# Tuning a minibinder against the antitoxin HicB

Let's begin with the surface that the binder covered. On the antitoxin HicB, from Pseudomonadota, it ran from a set of strands, across a loop, to a helix bearing acidic side chains and a phenylalanine.

Here is the target: MFLRDYPAELTPNGEGGFVVTFPDVPEAITEIMDESELEETATDCLVTAVDFYIEDHRPFPSPSKKKKNQVIIQLPVSISAKILLLNTMIANNIRPVDLARRMGINPQEVNRIIDTGHTTKIDTIAKALSVLGKNLQLSIR

And here is the starting binder, 80 residues long: MLWKRILEELKRKYRGNPSAIKKLNLWEFMMNRIPGITPEQDVELAELLVRIAKVGPKQQRHLERRRREEDENGGGRRRR

Here is the predicted structure of the unmutated complex.
Amino acid sequence: MFLRDYPAELTPNGEGGFVVTFPDVPEAITEIMDESELEETATDCLVTAVDFYIEDHRPFPSPSKKKKNQVIIQLPVSISAKILLLNTMIANNIRPVDLARRMGINPQEVNRIIDTGHTTKIDTIAKALSVLGKNLQLSIR
Amino acid sequence: MLWKRILEELKRKYRGNPSAIKKLNLWEFMMNRIPGITPEQDVELAELLVRIAKVGPKQQRHLERRRREEDENGGGRRRR
């Protein structure tokens, strides 16, 4: 739900496949040749857009509510945690160099923490949030 | 229309990147389905196209990295 479940739209491409777009994340666009490709291809597309927002230092959009003709593409939890950190940094006007200073690590290590291409322990994300005055809370539904 | 001129420039700039070109073609397909674009929307669409083109190279590198990781973890080892 929060930072996890993004609605996607499928538009027939005229050749038996679909163009996949995300109403909340216009930079995320891809194509599938049949519906069996949807989950993997759309997820990779959305994750790549997260990296773009991280590099561009823009807050990643929150998902809108699902509409009748949309499908949900779910981000991996590890990616949602990095988005939460990114958006918290931006909301507090904290750049990677500022976070590095507060954590006592170098800026390159901060970049690895927030980059979607690197595995980051959840405790490391929790520590980063704590130095920003936020306590990471977990729940299940 | 500004977005069309920018699209042509981006297609030339990213000619050597298939992922970028594909994303630009896909968004062109979607934009041609939108009637009555205002001048403000035209600028916003042009700015979006610039961002979309930049995502293409990132998508390509992401797929290549994932493919290498799968080969290392799932491809089996010949050490015995």
């Amino acid at each position: 739900m929060f930072l996890r479940d993004y609605p996607a739209e499928l538009t027939p491409n005229g050749e038996g496949g679909f163009v996949v777009t995300f109403p909340d994340v216009p930079e995320a666009i891809t194509e599938i040749m049949d519906e069996s490709e949807l989950e993997e291809t759309a997820t990779d597309c959305l994750v790549t857009a997260v990296d773009f927002y991280i590099e561009d230092h823009r807050p990643f959009p929150s998902p809108s509510k699902k509409k009748k003709n949309q499908v949900i593409i779910q981000l991996p939890v590890s990616i949602s945690a990095k988005i939460l950190l990114l958006n918290t940094m931006i909301a507090n006007n904290i750049r990677p160099v500022d976070l590095a200073r507060r954590m006592g690590i170098n800026p390159q290590e901060v970049n690895r923490i927030i980059d979607t291409g690197h595995t980051t322990k959840i405790d490391t994300i929790a520590k980063a949030l704590s130095v920003l005055g936020k306590n990471l809370q977990l729940s299940i539904r | 229309m500004l977005w069309k001129r920018i699209l042509e420039e981006l297609k030339r700039k990213y000619r050597g990147n298939p992922s970028a070109i594909k994303k630009l073609n896909l968004w062109e397909f979607m934009m041609n389905r939108i009637p009555g674009i205002t001048p403000e929307q035209d600028v916003e669409l042009a700015e979006l196209l610039v961002r979309i083109a930049k995502v293409g190279p990132k998508q390509q590198r992401h797929l290549e990295r994932r493919r290498r990781e799968e080969d290392e973890n799932g491809g089996g080892r010949r050490r015995r």

Every structure and outcome here came from computational prediction, and none was measured. Each mutant was made from the best binder so far, the incumbent, and compared with it. Mutated residues always belong to the binder.

## Val55 and Leu63 to glutamate

In the mutant with glutamate in place of both Val55 and Leu63, predicted recognition of the target was far poorer. Val55 had rested against target Phe52, while Leu63 had only grazed target Asp44. No reliable complex emerged, but negative charges plausibly suited neither an aromatic ring nor an acidic helix. The starting design stayed.

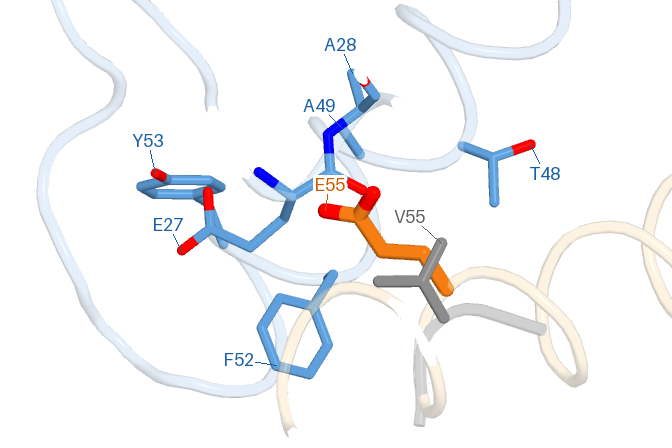
Glutamate (orange) in place of Val55 (gray), overlaid on the earlier pose, with target residues including Glu27 and Phe52 in blue. Here and below, any dashes link polar atoms that lie close in one sampled model; the text follows the consensus of the predictions, so the two can differ.

## Arg33 to lysine, His62 to arginine

Lysine in place of Arg33 with arginine in place of His62 is worth a look, because it greatly improved predicted binding. His62 had merely brushed the target's Asp44, Val47 and Thr48. Arginine, longer and positively charged, formed a salt bridge with Asp44, lay against Val47 and Thr48, and hydrogen-bonded to Thr48. Lys33 settled against target Thr11, and binder Gln59 gained a hydrogen bond to Asp44, although binder Lys22 lost its bridge to target Glu31.

Arginine looked the likelier contributor, but the mutations came together. Both were carried forward.

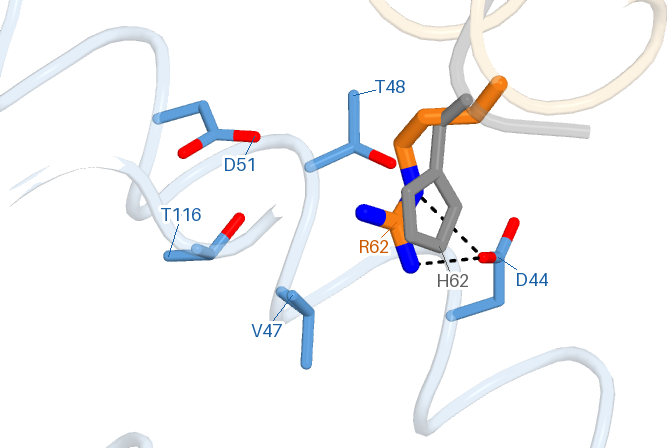
Arginine in place of His62, with target Asp44, Val47 and Thr48.

## Leu48 to arginine, Arg62 to lysine

Seemingly, with arginine in place of Leu48 and lysine in place of Arg62, modelled affinity was far lower than the incumbent's. Leu48 had covered the target's loop at Pro26 and Glu27, and the mutant could not be placed confidently. Lysine kept the charge at 62, so perhaps arginine's shape mattered there, or leucine's nonpolar surface at 48, or both.

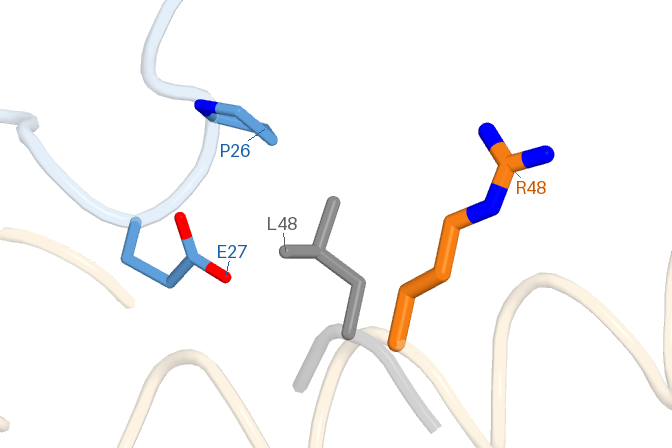
Arginine in place of Leu48, overlaid on the earlier pose, with target Pro26 and Glu27.

## Lys22 and Leu48 to glutamate

Introduced into this binder, glutamate in place of both Lys22 and Leu48 was a large setback for predicted binding. Lys22 had hovered near target Glu31, and Leu48 had touched target Glu27. Each new acid would therefore have faced another acid, although without a trustworthy structure, repulsion remained an inference.

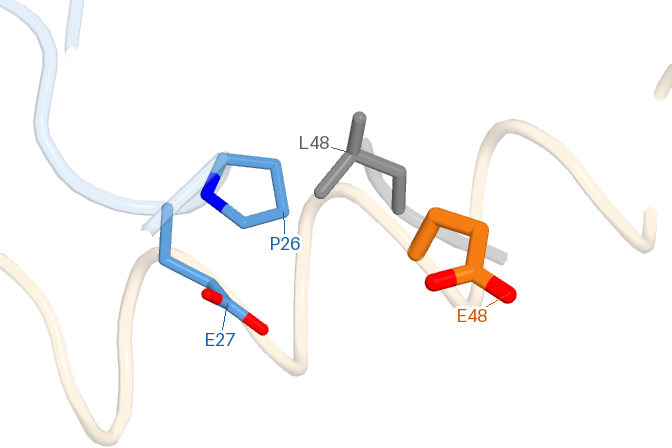
Glutamate in place of Leu48, overlaid on the earlier pose, with target Pro26 and Glu27.

## Phe29 to leucine, Arg62 to alanine

The computed effect of leucine in place of Phe29 and alanine in place of Arg62 was strongly detrimental to binding. Phe29 had lain over the target's Asn13 and Val19. The mutant found no convincing position, possibly because alanine's methyl group could replace neither arginine's salt bridge nor its hydrogen bonding.

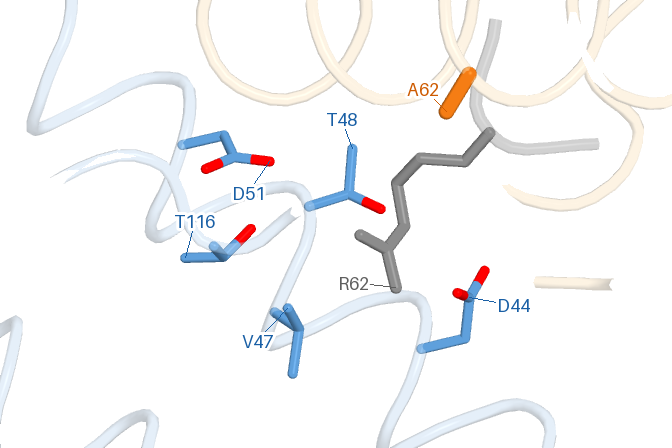
Alanine in place of Arg62, overlaid on the earlier pose, with target Asp44 and Thr48.

## Leu48 and Arg62 to phenylalanine

With phenylalanine in place of both Leu48 and Arg62, modelled recognition was much poorer. Phe48 kept target Pro26 but lost Glu27, and Phe62 made no lasting contact. The binder shifted, and its Lys23 lost a hydrogen bond to the backbone of target Ile29. Aromatic bulk apparently could not stand in for the original fit.

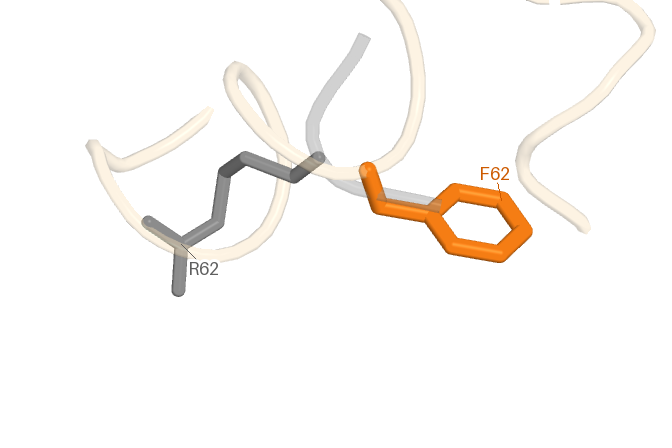
Phenylalanine in place of Arg62, with the old binder overlaid on the new pose and no target residue near enough to draw.

## Leu48 to tryptophan, Arg62 to histidine

Tryptophan in place of Leu48 with histidine in place of Arg62 deserves a look, because it severely impaired predicted binding. There was no dependable complex to inspect. Remember, though, that histidine had scarcely reached the target's helix in the starting design. Tryptophan may also have been too large beside target Pro26.

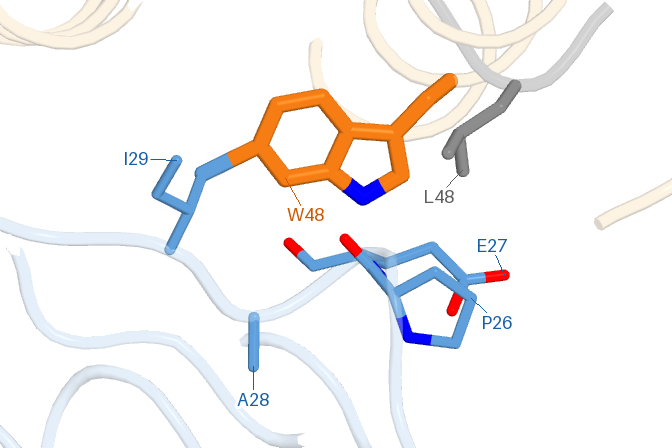
Tryptophan in place of Leu48, with target Pro26, Glu27, Ala28 and Ile29.

## Asn25 to aspartate, Met30 to glutamate

With aspartate in place of Asn25 and glutamate in place of Met30, computed affinity seemed far lower than the incumbent's. Asn25 had no regular partner, whereas Met30 had stretched across the target's strands at Thr11, Val19 and Thr21. The mutant's placement was uncertain, but burying a charge on that uncharged patch would probably have been costly.

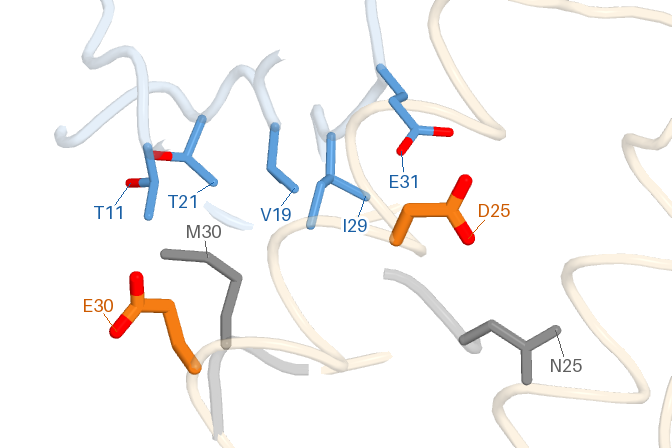
Glutamate in place of Met30 and aspartate in place of Asn25, overlaid on the earlier pose, with target Thr11, Val19, Thr21 and Glu31.

## Leu48 to lysine, Arg62 to asparagine

Introduced together, lysine in place of Leu48 and asparagine in place of Arg62 were a major setback for modelled binding. No credible arrangement emerged. Asparagine, short and neutral, could not form a salt bridge with target Asp44, and lysine may have covered target Pro26 less well than leucine.

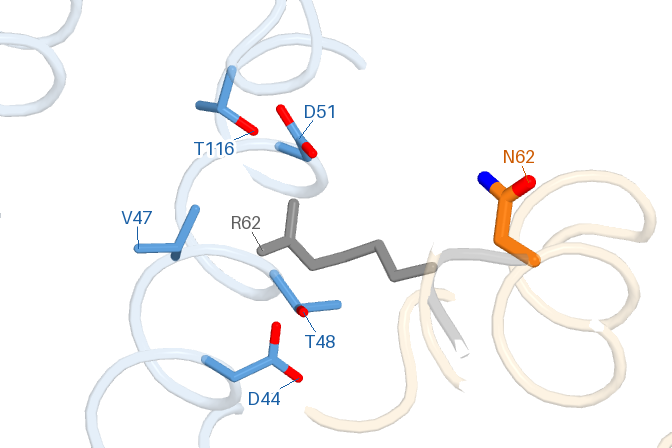
Asparagine in place of Arg62, overlaid on the earlier pose, with target Asp44 and Thr48.

## Lys23 to methionine, Leu48 to phenylalanine

The effect of methionine in place of Lys23 and phenylalanine in place of Leu48 on predicted binding was very detrimental. Met23 touched the target's Ala28, Ile29, Thr48 and Phe52, but gave up lysine's hydrogen bond to the Ile29 backbone. Phe48 hardly reached target Pro26, and as the binder shifted, its Arg51 and Lys54 left target Phe52. The added nonpolar contact apparently did not repay those losses.

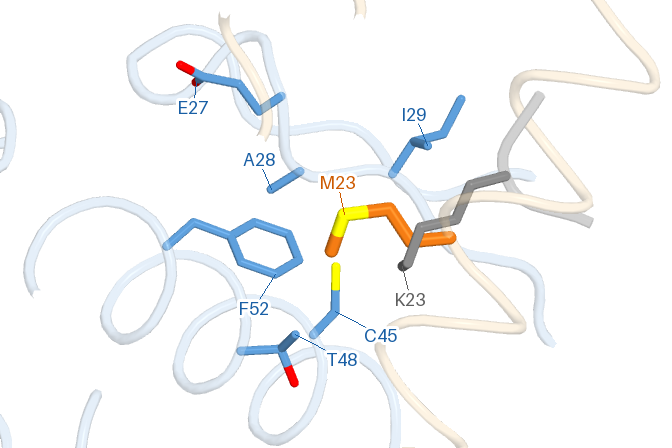
Methionine in place of Lys23, with target Ala28, Ile29, Thr48 and Phe52.

## Lys23 to valine, Gln59 to arginine

In the mutant with valine in place of Lys23 and arginine in place of Gln59, predicted recognition was poorer. Valine still touched target Ile29, but its side chain could not hydrogen-bond. Arg59 took over the bond to that backbone, while abandoning glutamine's bonds to target Asp44 and Thr48. The exchange probably left the target's helix less well held.

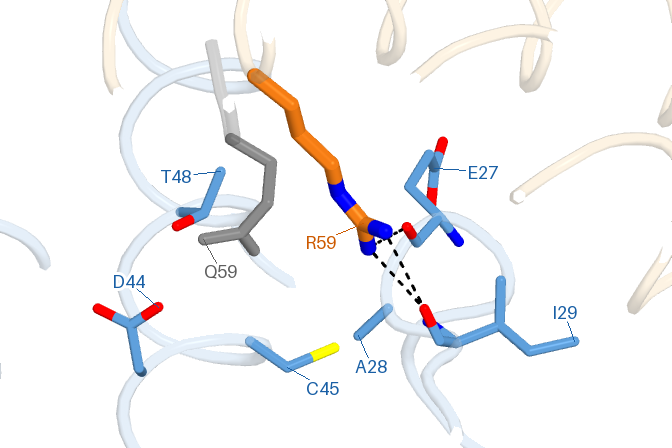
Arginine in place of Gln59, with target Ile29, Asp44 and Thr48.

## Met30 to serine, Arg62 to valine

Serine in place of Met30 with valine in place of Arg62 is worth a look, because it sharply impaired computed binding. Long side chains had reached the target's strands from 30 and its helix from 62. Shortening both presumably loosened each region, though the resulting structure was too uncertain to confirm that.

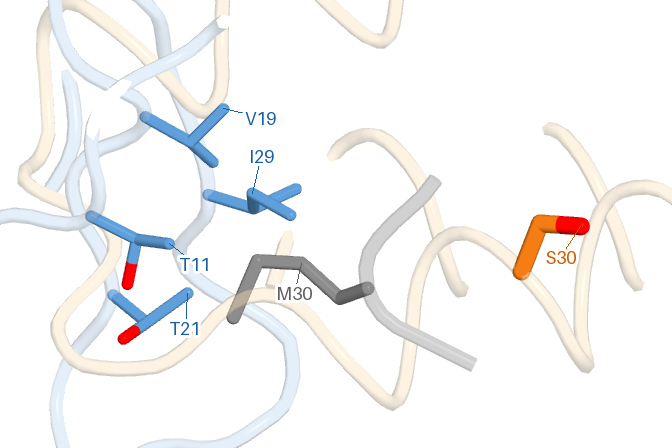
Serine in place of Met30, overlaid on the earlier pose, with target Thr11, Val19 and Thr21.

## Phe29 to glycine, Lys58 to leucine

Seemingly, with glycine in place of Phe29 and leucine in place of Lys58, expected affinity was about the same as the incumbent's. Glycine surrendered the contacts with target Asn13 and Val19. Leucine lost lysine's salt bridge to target Glu55, yet still lay against Asp51, Phe52 and Glu55. Either the losses mattered little or leucine's nonpolar surface offset them. Neither mutation was kept.

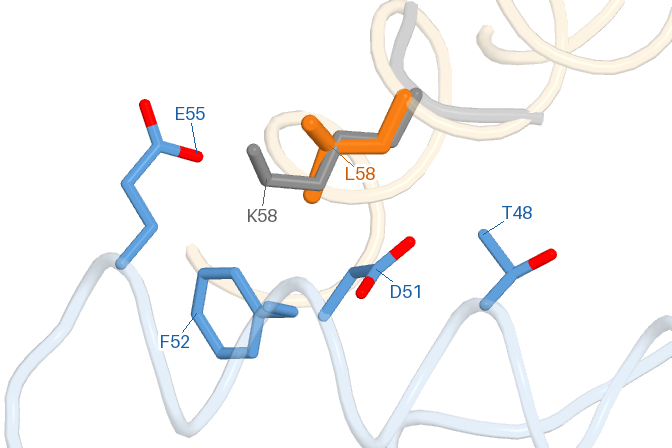
Leucine in place of Lys58, with target Asp51, Phe52 and Glu55.

## Lys23 to phenylalanine, Arg66 to leucine

Introduced into the incumbent, phenylalanine in place of Lys23 and leucine in place of Arg66 were a large setback for predicted binding. Phe23 stayed against target Ile29 without the backbone hydrogen bond, and Leu66 offered nothing for arginine's bridge to target Asp44. Binder Lys54 and Lys58 also lost contacts with the target's helix. Either missing polar link could have been responsible.

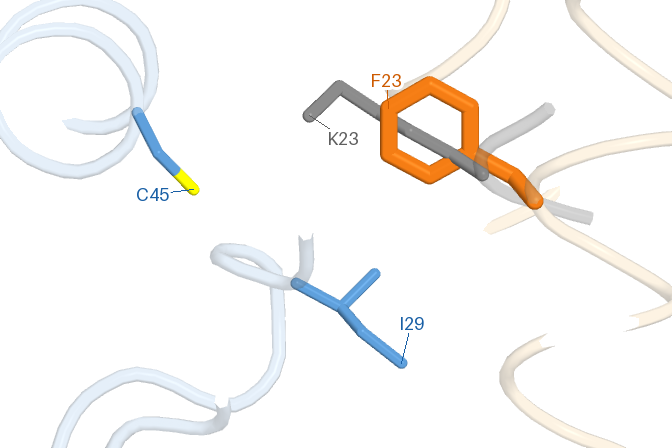
Phenylalanine in place of Lys23, with target Ile29 and Cys45.

## Trp27 to alanine, Lys58 to isoleucine

The effect of alanine in place of Trp27 and isoleucine in place of Lys58 on modelled binding was favorable. Alanine gave up tryptophan's hydrogen bond to the backbone of target Pro26 and most of its contact with Ile29. Isoleucine kept the target's Asp51, Phe52 and Glu55 and added Thr48. Binder Arg61 took over the salt bridge to Glu55, and binder Arg62 gained a hydrogen bond to target Thr116.

A branched nonpolar side chain may have suited this helix face, but removing tryptophan could also have helped. Both mutations joined the incumbent.

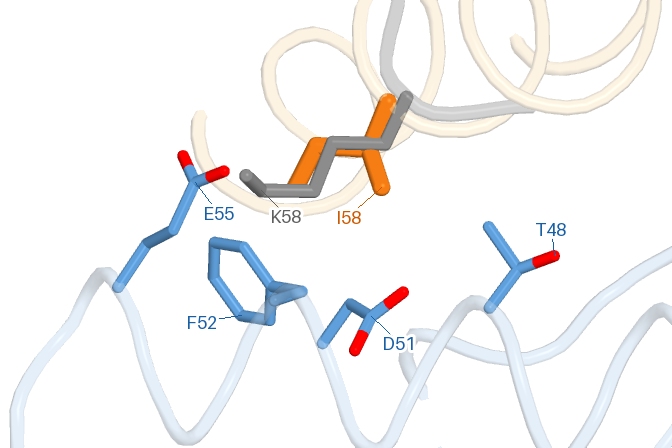
Isoleucine in place of Lys58, with target Thr48, Asp51, Phe52 and Glu55.

## Lys54 to leucine, Arg79 to asparagine

With leucine in place of Lys54 and asparagine in place of Arg79, predicted recognition was essentially intact. Leucine leaned on target Phe52 as lysine had, suggesting that this contact needed hydrocarbon more than charge. Position 79, in the binder's tail, had no stable partner either way. The incumbent stayed.

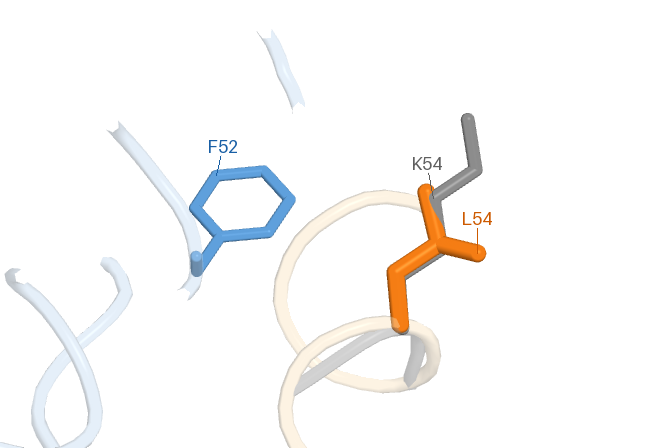
Leucine in place of Lys54, with target Phe52.

## Leu48 to histidine, Ile58 to tryptophan

Histidine in place of Leu48 with tryptophan in place of Ile58 merits a look, because it greatly impaired expected binding. His48 kept target Pro26 but lost Glu27, while Trp58 lost target Thr48. The bridge from binder Arg61 to target Glu55 also disappeared. Rings may have fitted these sites less well than branched aliphatic side chains.

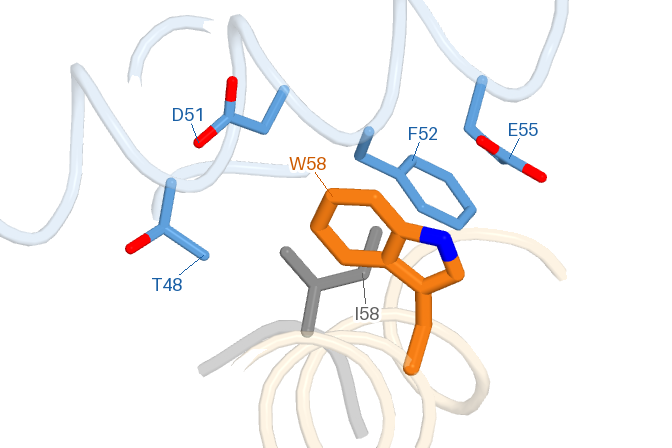
Tryptophan in place of Ile58, with target Thr48, Asp51, Phe52 and Glu55.

## Gln59 to asparagine, Arg78 to glutamate

With asparagine in place of Gln59 and glutamate in place of Arg78, computed affinity seemed about equal to the incumbent's. The shorter amide still touched target Thr48 but lost the hydrogen bonds to it and to Asp44, so those bonds were perhaps dispensable. Position 78 never steadily engaged the target. Neither mutation was retained.

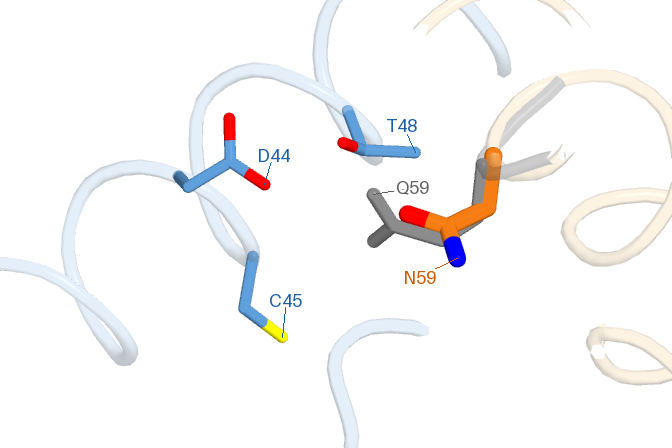
Asparagine in place of Gln59, with target Asp44 and Thr48.

## Val55 to phenylalanine, Arg62 to glycine

Introduced into this binder, phenylalanine in place of Val55 and glycine in place of Arg62 were a setback for predicted binding. Phe55 reached beyond target Phe52 to Glu27, Ala28, Thr48 and Ala49. Glycine, however, erased arginine's whole network, which by now included a salt bridge to target Asp51. The ring may have softened that loss, but it was never tested alone.

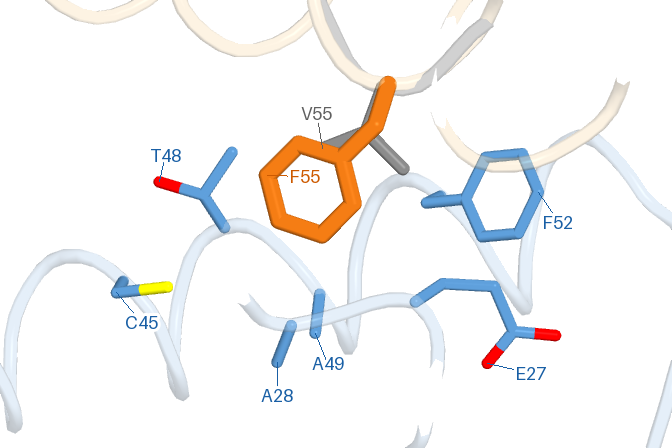
Phenylalanine in place of Val55, with target Glu27, Thr48, Ala49 and Phe52.

## What HicB wants from a binder

The best design overall carried alanine in place of Trp27, lysine in place of Arg33, isoleucine in place of Lys58 and arginine in place of His62. Its interface was confidently modelled, and its predicted binding was far better than the starting design's.

Here is its sequence: MLWKRILEELKRKYRGNPSAIKKLNLAEFMMNKIPGITPEQDVELAELLVRIAKVGPIQQRRLERRRREEDENGGGRRRR

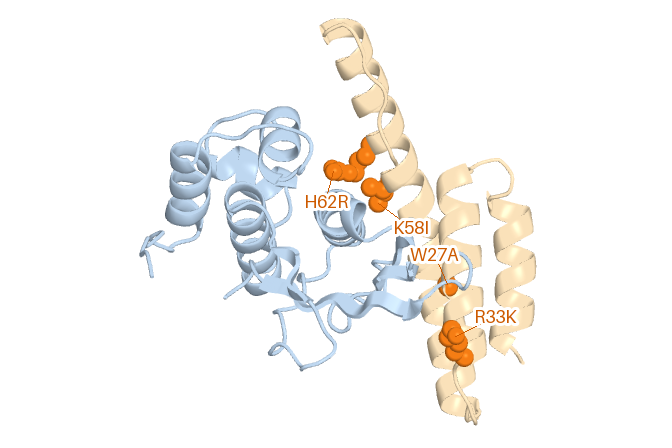
The final complex, with the target pale blue, the binder pale orange and side chains that differ from the start as orange spheres.

So what did the predictions favor? Every mutant carried a pair of mutations, so lessons about single positions are inferences.

Along the target's helix, they favored positive charge around a nonpolar center. Binder Arg62 met target Asp44, Thr48 and Asp51, and every mutant that replaced it fared worse. Binder Arg61 and Arg66 added salt bridges, while Val55 and Ile58 covered target Phe52.

At the target's Pro26 and Glu27, they favored leucine at binder position 48. Along the strands, they favored a hydrogen-bond donor, binder Lys23, for the target's Ile29 backbone, and nonpolar Met30 over target Val19, beside the binder's untested Leu26. Binder positions 29, 54, 59, 78 and 79 each tolerated some change.

The predictions argued against charged or aromatic side chains at binder position 48, acids at 30 or 55, nonpolar replacements at 23, and giving up arginine at 62.